# Designing a minibinder against a bacterial phosphotransferase

The target is a phosphotransferase from Gammaproteobacteria, or possibly one domain of it.

Target sequence: MCLLEAVLAWDEQTIRCTTDSHRDPRNPLRSDERLSALHLCEYGAQAMAVHGGLLARLEHGGTAAPGMLAALREVEFAVERIDDIEGPLTVVAHKKIVGPTGWLYEFEVAAGARWLARGRVSVIRP

The binder has 64 residues and forms two helices after an opening loop.

Starting binder: NEKPVIDLKKEYEEQEKKYEEEYQKAAEKKKEIADKFDKGMNLEEKLAALAQIIAFFFSLFASN

The predicted pose of the binder on its target:
Amino acid sequence: MCLLEAVLAWDEQTIRCTTDSHRDPRNPLRSDERLSALHLCEYGAQAMAVHGGLLARLEHGGTAAPGMLAALREVEFAVERIDDIEGPLTVVAHKKIVGPTGWLYEFEVAAGARWLARGRVSVIRP
Amino acid sequence: NEKPVIDLKKEYEEQEKKYEEEYQKAAEKKKEIADKFDKGMNLEEKLAALAQIIAFFFSLFASN
């Protein structure tokens, strides 16, 4: 299930995605017709995964090596639920640290100028 | 007005159909974790539980 609908821009360090999936009543993550803001962490993680796949395509036209999400750190939410937020979400992920065994991204989610969530996502390679 | 660089719905359409059952099972677990927020589980515990499930989903996306 891809929560993101489109990439608007990207480069070697950053990806910016957009989506209206938070307002879709068929979103499988809804419980009691609500979509918890906690799921914004997955929006951020998916942006990171898409960015990793794009970077791999640049190198050899191949696929990204498998990775494991190791941790979610410094996560902050401005809201408790997102199903009722008007307009598309913008999800931005920034690559911060790259090492032989993993990397670190920071992500942000907003609706227009309205900040909704941010955090750090670390990934390790098996 | 703004045209996207990449249409992710089209990009991952076949993968979503191929792994529909796995995605649905993962979604149920994620909902259970979110619902436990109302039952005294602290944020750190919830994030740790989500990271395990997101890692599974992330692996499927990274292989595309």
């Amino acid at each position: 299930m891809c929560l993101l609908e489109a990439v608007l821009a990207w480069d070697e360090q950053t990806i910016r995605c957009t989506t209206d999936s938070h307002r879709d009543p068929r979103n499988p993550l809804r419980s009691d017709e609500r979509l918890s803001a906690l799921h914004l962490c997955e929006y951020g993680a998916q942006a990171m995964a898409v960015h990793g796949g794009l970077l791999a395509r640049l190198e050899h036209g191949g696929t990204a090596a498998p990775g494991m999400l190791a941790a979610l750190r410094e996560v902050e939410f401005a809201v408790e639920r997102i199903d009722d937020i008007e307009g598309p979400l913008t999800v931005v992920a920034h690559k911060k640290i790259v090492g032989p065994t993993g990397w670190l991204y920071e992500f942000e989610v907003a609706a227009g100028a309205r900040w909704l969530a941010r955090g750090r996502v670390s990934v390790i390679r098996p | 007005n703004e045209k996207p660089v990449i249409d992710l719905k089209k990009e991952y359409e076949e993968q979503e159909k191929k792994y529909e059952e796995e995605y649905q099972k993962a979604a149920e677990k994620k909902k259970e974790i979110a619902d436990k927020f109302d039952k005294g589980m602290n944020l750190e515990e919830k994030l740790a539980a989500l990271a395990q499930i997101i890692a599974f989903f992330f692996s499927l996306f990274a292989s595309n």

The site on the target combines helical residues between Leu38 and Arg57, strand residues such as Glu5, Val7, Leu69 and Val123, and loops that include the amino terminus and Pro28 to Ser31.

All structures and binding outcomes here come from computation, not from experiment. Each trial makes substitutions in the binder and is compared with the parent sequence, meaning the best design up to that point.

## Trial 1: Phe58Gln

Problem: Phe58, in the binder's second helix, packs against target Met48, Ala49, Gly67 and Val123. What does Phe58Gln do?

Solution: It is predicted to weaken binding. Glutamine hydrogen-bonds to the backbone of target Ala45 and keeps Ala49 and Val123, but loses Met48 and Gly67. One hydrogen bond probably cannot replace a ring in this nonpolar patch. The parent sequence stays.

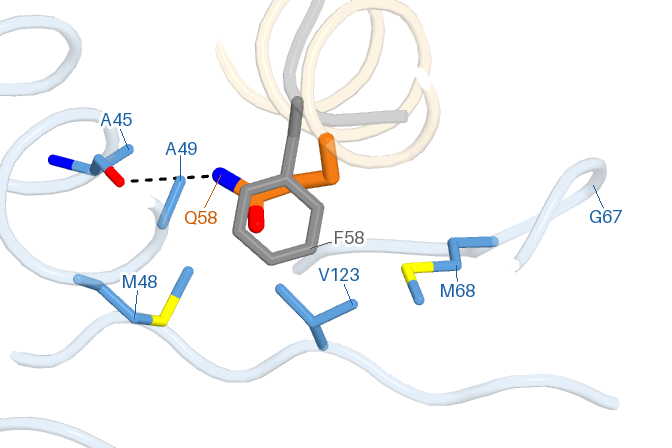
Phe58Gln with target Met48, Ala49, Gly67 and Val123; close-ups show the old side chain in gray, the new in orange and target residues in blue. The close-ups each come from a single predicted structure, whose polar contacts are dashed; the text counts only contacts that most of the models share.

## Trial 2: Leu50Ala

Problem: Leu50, also in the second helix, rests on target Leu38. How does Leu50Ala fare?

Solution: Predicted binding is weaker, and the substitution is dropped. The binder cannot be placed reliably on the target, so its contacts are unknown. Alanine may leave too little nonpolar bulk here.

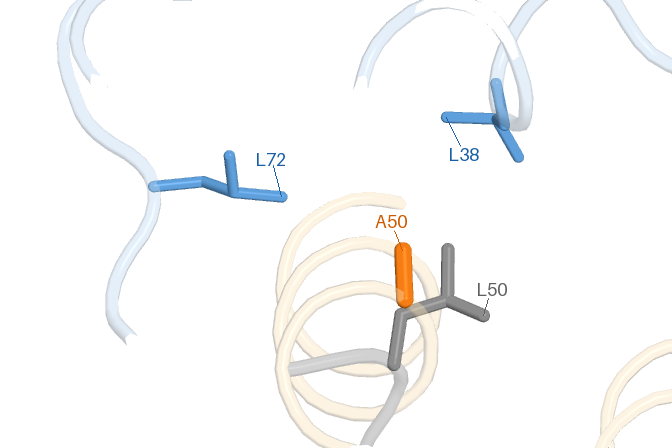
Leu50Ala with target Leu38 and Leu72.

## Trial 3: Asp7His/Lys9Asn

Problem: Asp7, in the opening loop, only grazes target Glu5, while Lys9, in the first helix, packs against it and forms a salt bridge. What follows from Asp7His/Lys9Asn?

Solution: The pair is predicted to be damaging and is discarded. No dependable bound arrangement emerges. Asparagine cannot form the salt bridge, but either substitution could be responsible.

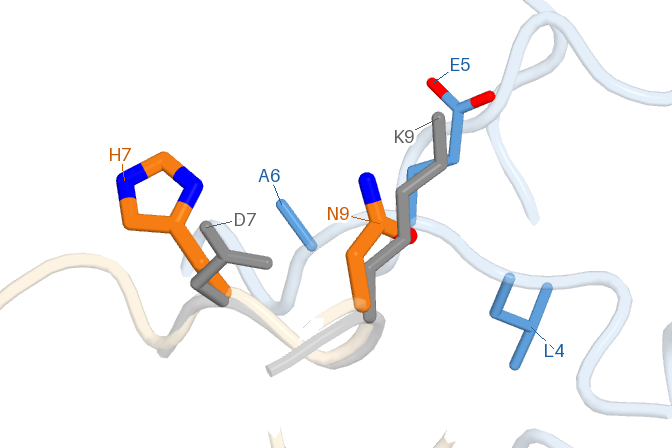
Asp7His/Lys9Asn with target Leu4, Glu5 and Ala6.

## Trial 4: Asp35Glu

Problem: Asp35, in the first helix, hydrogen-bonds to target Ser31. What is the effect of Asp35Glu?

Solution: It is predicted to be tolerated, with no clear gain, so the parent sequence stays. Glutamate keeps the bond and adds packing on Ser31; this loop apparently accepts either acid.

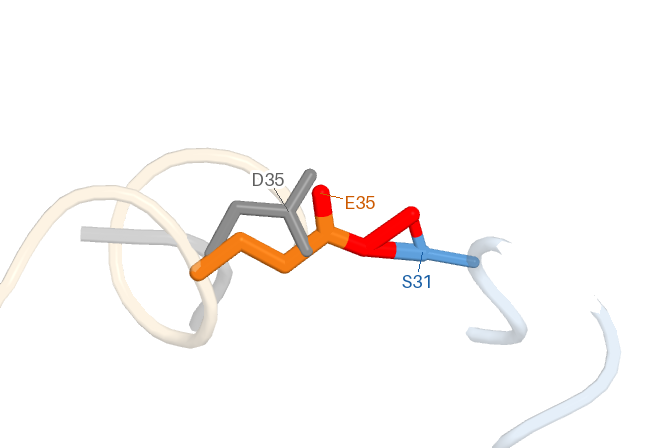
Asp35Glu with target Ser31.

## Trial 5: Phe37Arg/Leu47Glu

Problem: Phe37, in the loop between the helices, has no lasting target contact. Leu47, in the second helix, packs on target Leu72 and Val75. How does Phe37Arg/Leu47Glu compare?

Solution: Predicted binding is about the same, and neither is kept. Arg37 stays off the target, while Glu47 touches the same two residues, perhaps through its methylene groups. Binder Phe61 also gains target Val50.

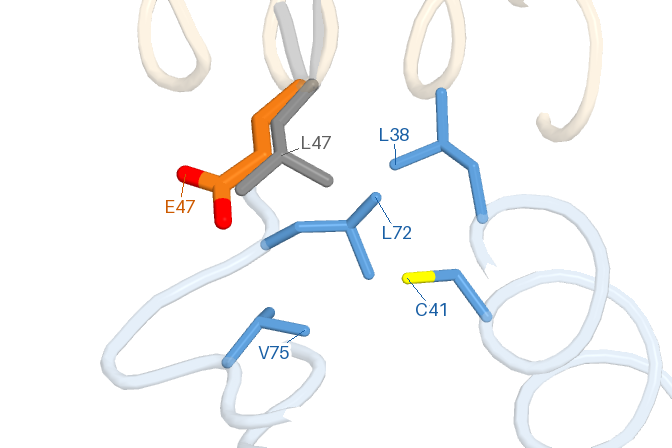
Leu47Glu with target Leu38, Cys41, Leu72 and Val75.

## Trial 6: Lys9Gln/Phe57Gly

Problem: Lys9 pairs with target Glu5, and Phe57, in the second helix, packs on target Met1 and Gln46. What happens with Lys9Gln/Phe57Gly?

Solution: The pair is predicted to be neutral and is not adopted. Gln9 still packs on Glu5 and trades the salt bridge for hydrogen bonds to the backbone of target Cys2 and Leu4. Gly57 makes no regular contact. Both the charge and the ring seem dispensable, although the new bonds may mask a cost.

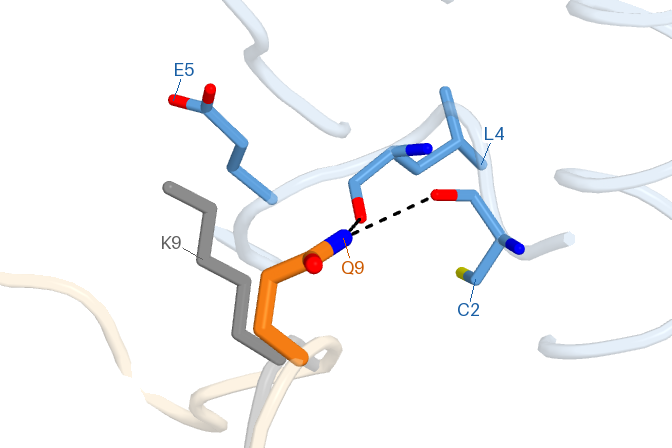
Lys9Gln with target Cys2, Leu4 and Glu5.

## Trial 7: Ala48Pro

Problem: Ala48, in the second helix, makes no consistent target contact. What does Ala48Pro change?

Solution: Predicted affinity hardly moves, and alanine stays. Pro48 also lies off the target. Elsewhere the binder gains target Pro28, His39 and Phe77 and loses its bond to Ser31. Proline often disrupts helices, but may be accommodated this near the helix's start.

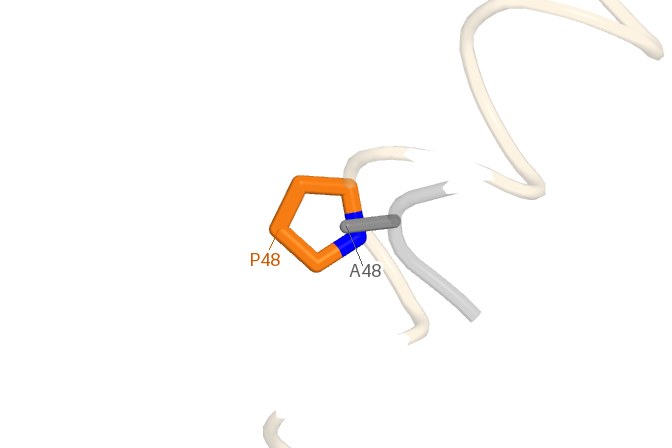
Ala48Pro, with no target residue close enough to draw.

## Trial 8: Asp35Glu/Phe61Leu

Problem: Asp35 bonds to target Ser31, and Phe61, late in the second helix, covers target Met1, Cys2 and Gln46. How does Asp35Glu/Phe61Leu perform?

Solution: It is predicted to be tolerated without improving on the parent sequence, which stays. Glu35 merely packs on Ser31, and Leu61 retains only Gln46. The lost contacts seem to matter little in this design.

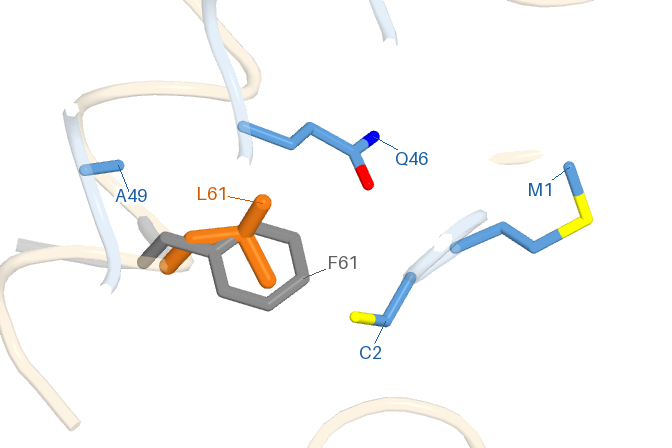
Phe61Leu with target Met1, Cys2, Gln46 and Ala49.

## Trial 9: Phe37His/Phe58Tyr

Problem: Phe37 lies away from the target, while Phe58 sits on target Met48, Ala49, Gly67 and Val123. What comes of Phe37His/Phe58Tyr?

Solution: This design is predicted to bind much more tightly and becomes the parent sequence. His37 makes no lasting contact. Tyr58 keeps Met48, Ala49 and Val123 and reaches target Ala64 in place of Gly67, while the binder loses contacts with target Ser31, Leu38 and Leu69. Tyrosine may suit a nonpolar patch bordered by loop backbone, though no hydroxyl hydrogen bond appears and histidine could contribute.

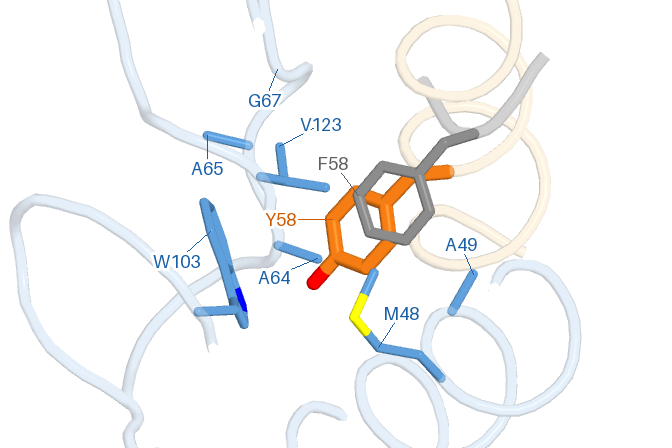
Phe58Tyr with target Met48, Ala49, Ala64, Gly67 and Val123.

## Trial 10: Val5Met

Problem: Val5, in the opening loop, forms a backbone hydrogen bond with target Val7. What does Val5Met do?

Solution: It is expected to reduce affinity and is dropped. Met5 packs on target Ala6, but the backbone bond disappears, as does a salt bridge from binder Glu2 to target Arg16. Binder Asp35 regains target Ser31. Valine's branched side chain may better support the extended shape needed alongside a strand.

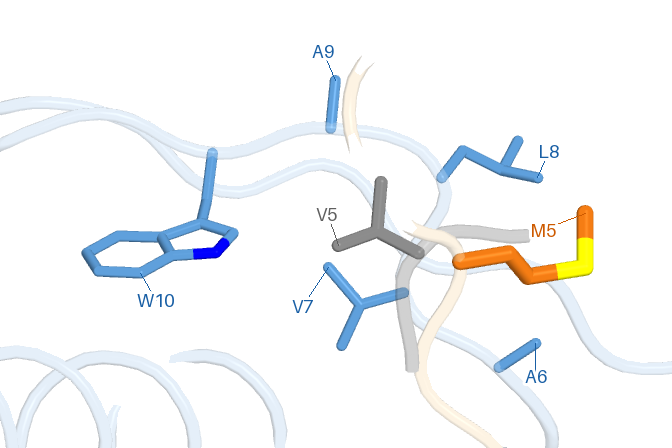
Val5Met with target Ala6, Val7 and Leu8.

## Trial 11: Leu47Ile/Phe56Val

Problem: Leu47 packs on target Leu72 and Val75; Phe56, in the same helix, has no persistent partner on the target. How does Leu47Ile/Phe56Val fare?

Solution: The pair is predicted to strengthen binding, and both are carried forward. Ile47 keeps the same partners and Val56 has none. Binder Leu43 gains target Phe77, while Leu50 and Asp35 recover target Leu38 and Ser31. The helix may seat better, though the credit cannot be divided.

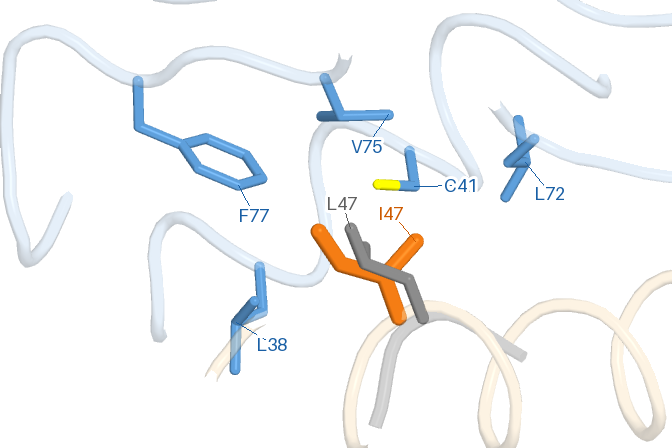
Leu47Ile with target Leu38, Leu72, Val75 and Phe77.

## Trial 12: Tyr12Phe/Tyr58Phe

Problem: Tyr12, in the first helix, packs on target Cys2 and Val50. Tyr58 now touches target Met48, Ala49, Gly67, Leu69 and Val123. What follows from Tyr12Phe/Tyr58Phe?

Solution: Predicted binding is far weaker, so both tyrosines stay. Phe12 loses Val50, Phe58 exchanges Leu69 for target Met68, and the binder's last three residues lose target Ala49, Pro66 and Arg57. Together with trial 9, this suggests that the hydroxyl at 58 matters, although neither trial isolates it.

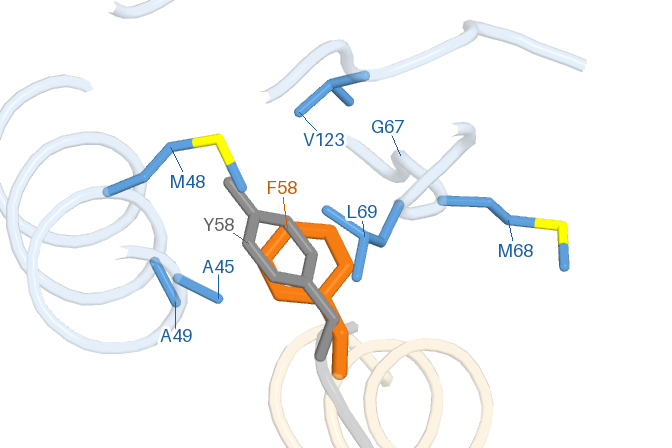
Tyr58Phe with target Met48, Ala49, Gly67, Met68, Leu69 and Val123.

## Trial 13: Asp7Lys/Ala27Ser

Problem: Asp7 brushes target Glu5, and Ala27, in the first helix, packs on target Pro28. What is the effect of Asp7Lys/Ala27Ser?

Solution: It is predicted to be severely damaging and is discarded. Lys7 forms no salt bridge with Glu5, and Ser27 only skims target Pro28 and Leu29. Binder Lys9 loses its packing on Glu5, and Tyr58 loses target Gly67 and Leu69. These modest changes do not fully explain so large a drop.

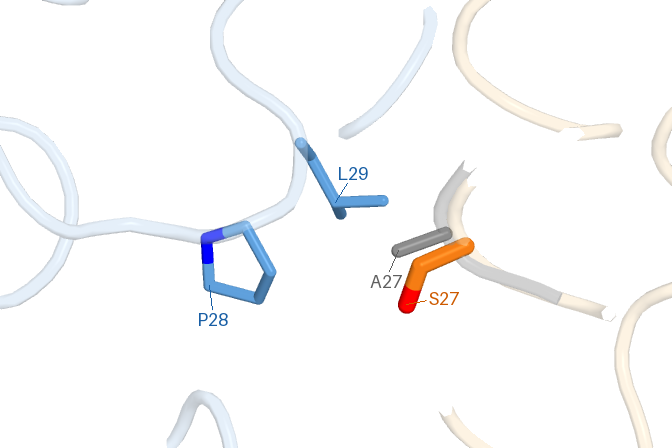
Ala27Ser with target Pro28 and Leu29.

## Trial 14: Glu2Ser/Phe61Leu

Problem: Glu2, in the opening loop, now has no stable target contact. Phe61 packs on target Cys2, Gln46, Ala49 and Val50. What happens with Glu2Ser/Phe61Leu?

Solution: The design is predicted to bind much more weakly, and the parent sequence stays. Ser2 stays off the target, Leu61 holds only Gln46, and the binder's tail again loses target Ala49, Pro66 and Arg57. Leucine was predicted to be tolerated in trial 8, so the ring may matter more now that it covers Ala49 and Val50, or Glu2Ser may carry a cost.

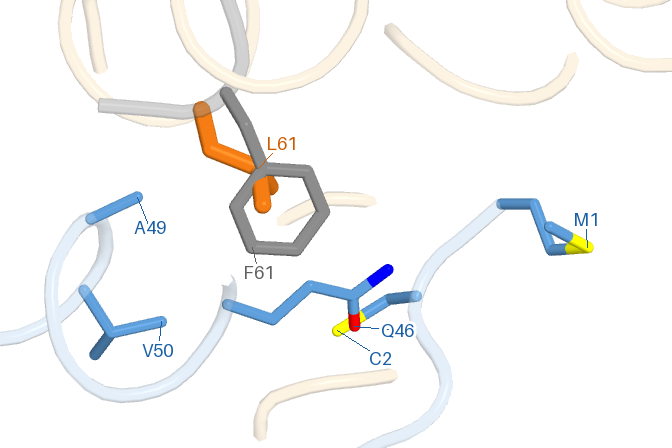
Phe61Leu with target Cys2, Gln46, Ala49 and Val50.

## Trial 15: Asp7Tyr/Ser59Trp

Problem: Asp7 lightly touches target Glu5, and Ser59, in the second helix, grazes target Pro66 and Gly67. How does Asp7Tyr/Ser59Trp compare?

Solution: It is expected to reduce affinity sharply and is not kept. Tyr7 makes only glancing contacts, while Trp59 packs on Pro66. The binder gains target Val7, Leu8 and Arg30, but Tyr12, Tyr58 and Ala62 lose target Val50, Leu69 and Ala49, respectively. The added bulk may shift the helices. Replacing Asp7, common to trials 3, 13 and 15, could also be responsible.

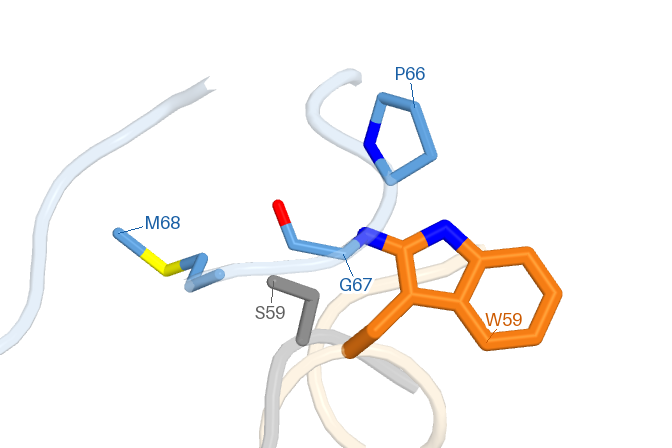
Ser59Trp with target Pro66, Gly67 and Met68.

## Trial 16: Phe57Thr

Problem: In the current parent sequence, Phe57 no longer touches the target consistently. What does Phe57Thr do?

Solution: It is predicted to be advantageous and is carried forward. Thr57 hydrogen-bonds to target Glu42, while binder Lys30 and Ile54 stop packing on that residue and Ala27 leaves target Pro28. A small hydroxyl donor probably suits the carboxylate better than an idle ring, and offers a bond that glycine in trial 6 could not.

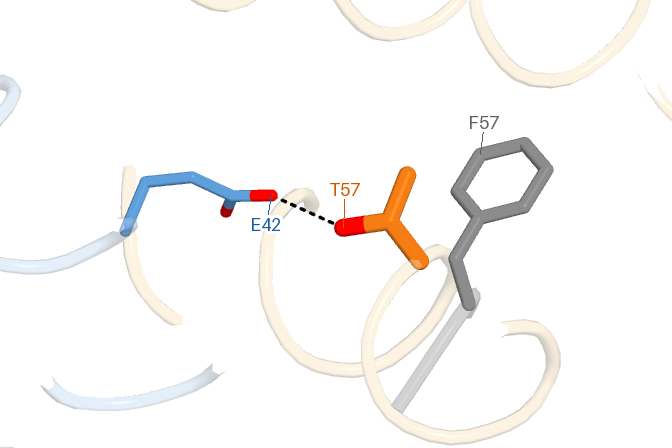
Phe57Thr with target Glu42.

## Trial 17: Lys31Arg

Problem: Lys31, in the first helix, hydrogen-bonds to the backbone of target Pro28 and packs on target Leu29. What does Lys31Arg change?

Solution: Predicted binding is essentially unchanged, so lysine stays. Arginine makes the same contacts, and binder Ala27 regains Pro28. Either long, basic side chain seems to serve.

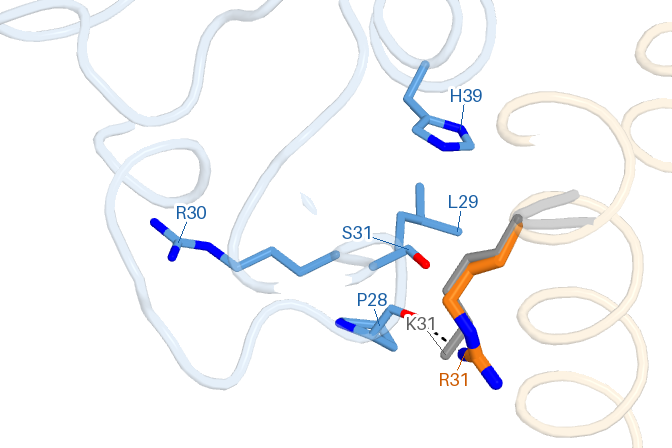
Lys31Arg with target Pro28, Leu29 and Ser31.

## The final design

The best design comes from trial 16 and carries Phe37His/Leu47Ile/Phe56Val/Phe57Thr/Phe58Tyr. It is predicted to bind much more tightly than the starting binder, with a confidently modelled interface.

Final binder: NEKPVIDLKKEYEEQEKKYEEEYQKAAEKKKEIADKHDKGMNLEEKIAALAQIIAVTYSLFASN

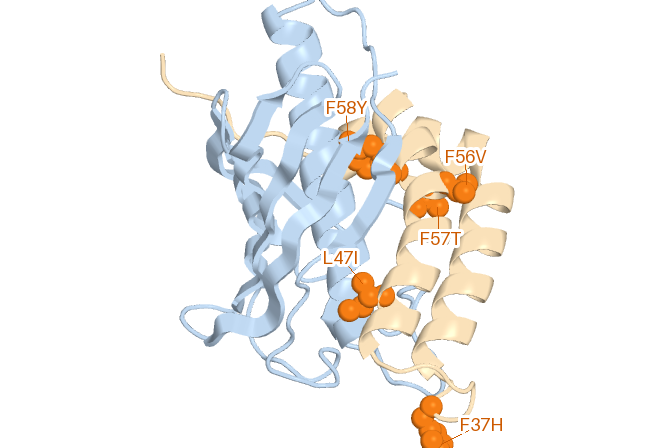
The whole final complex, with the target in pale blue, the binder in pale orange and side chains that differ from the start as orange spheres.

## What this target wants from a binder

The predictions favor a largely nonpolar face on the second helix: Leu43 on target Phe77, Ile47 on target Leu72 and Val75, and Leu50 on target Leu38. They favor an aromatic ring at 58, probably tyrosine, against target Ala45, Met48, Ala49 and Leu69, and probably phenylalanine at 61 over target Ala49 and Val50. At 57, they prefer threonine, which donates a hydrogen bond to target Glu42.

At the binder's other end, the modelled interface uses backbone bonds from Ile6 and Leu8 to target Val7 and Glu5, with Leu8 and Tyr12 packing on target Val50. Binder Lys9, Glu11 and Lys30 form salt bridges with target Glu5, Arg57 and Glu42. Positions 31 and 35 accept like-charged replacements.

The predictions argue against glutamine at 58, alanine at 50 and methionine at 5. With less certainty, because these substitutions came in pairs, they also discourage replacing Asp7, removing the tyrosine hydroxyls, shrinking Phe61 in the later designs and adding bulk at 59.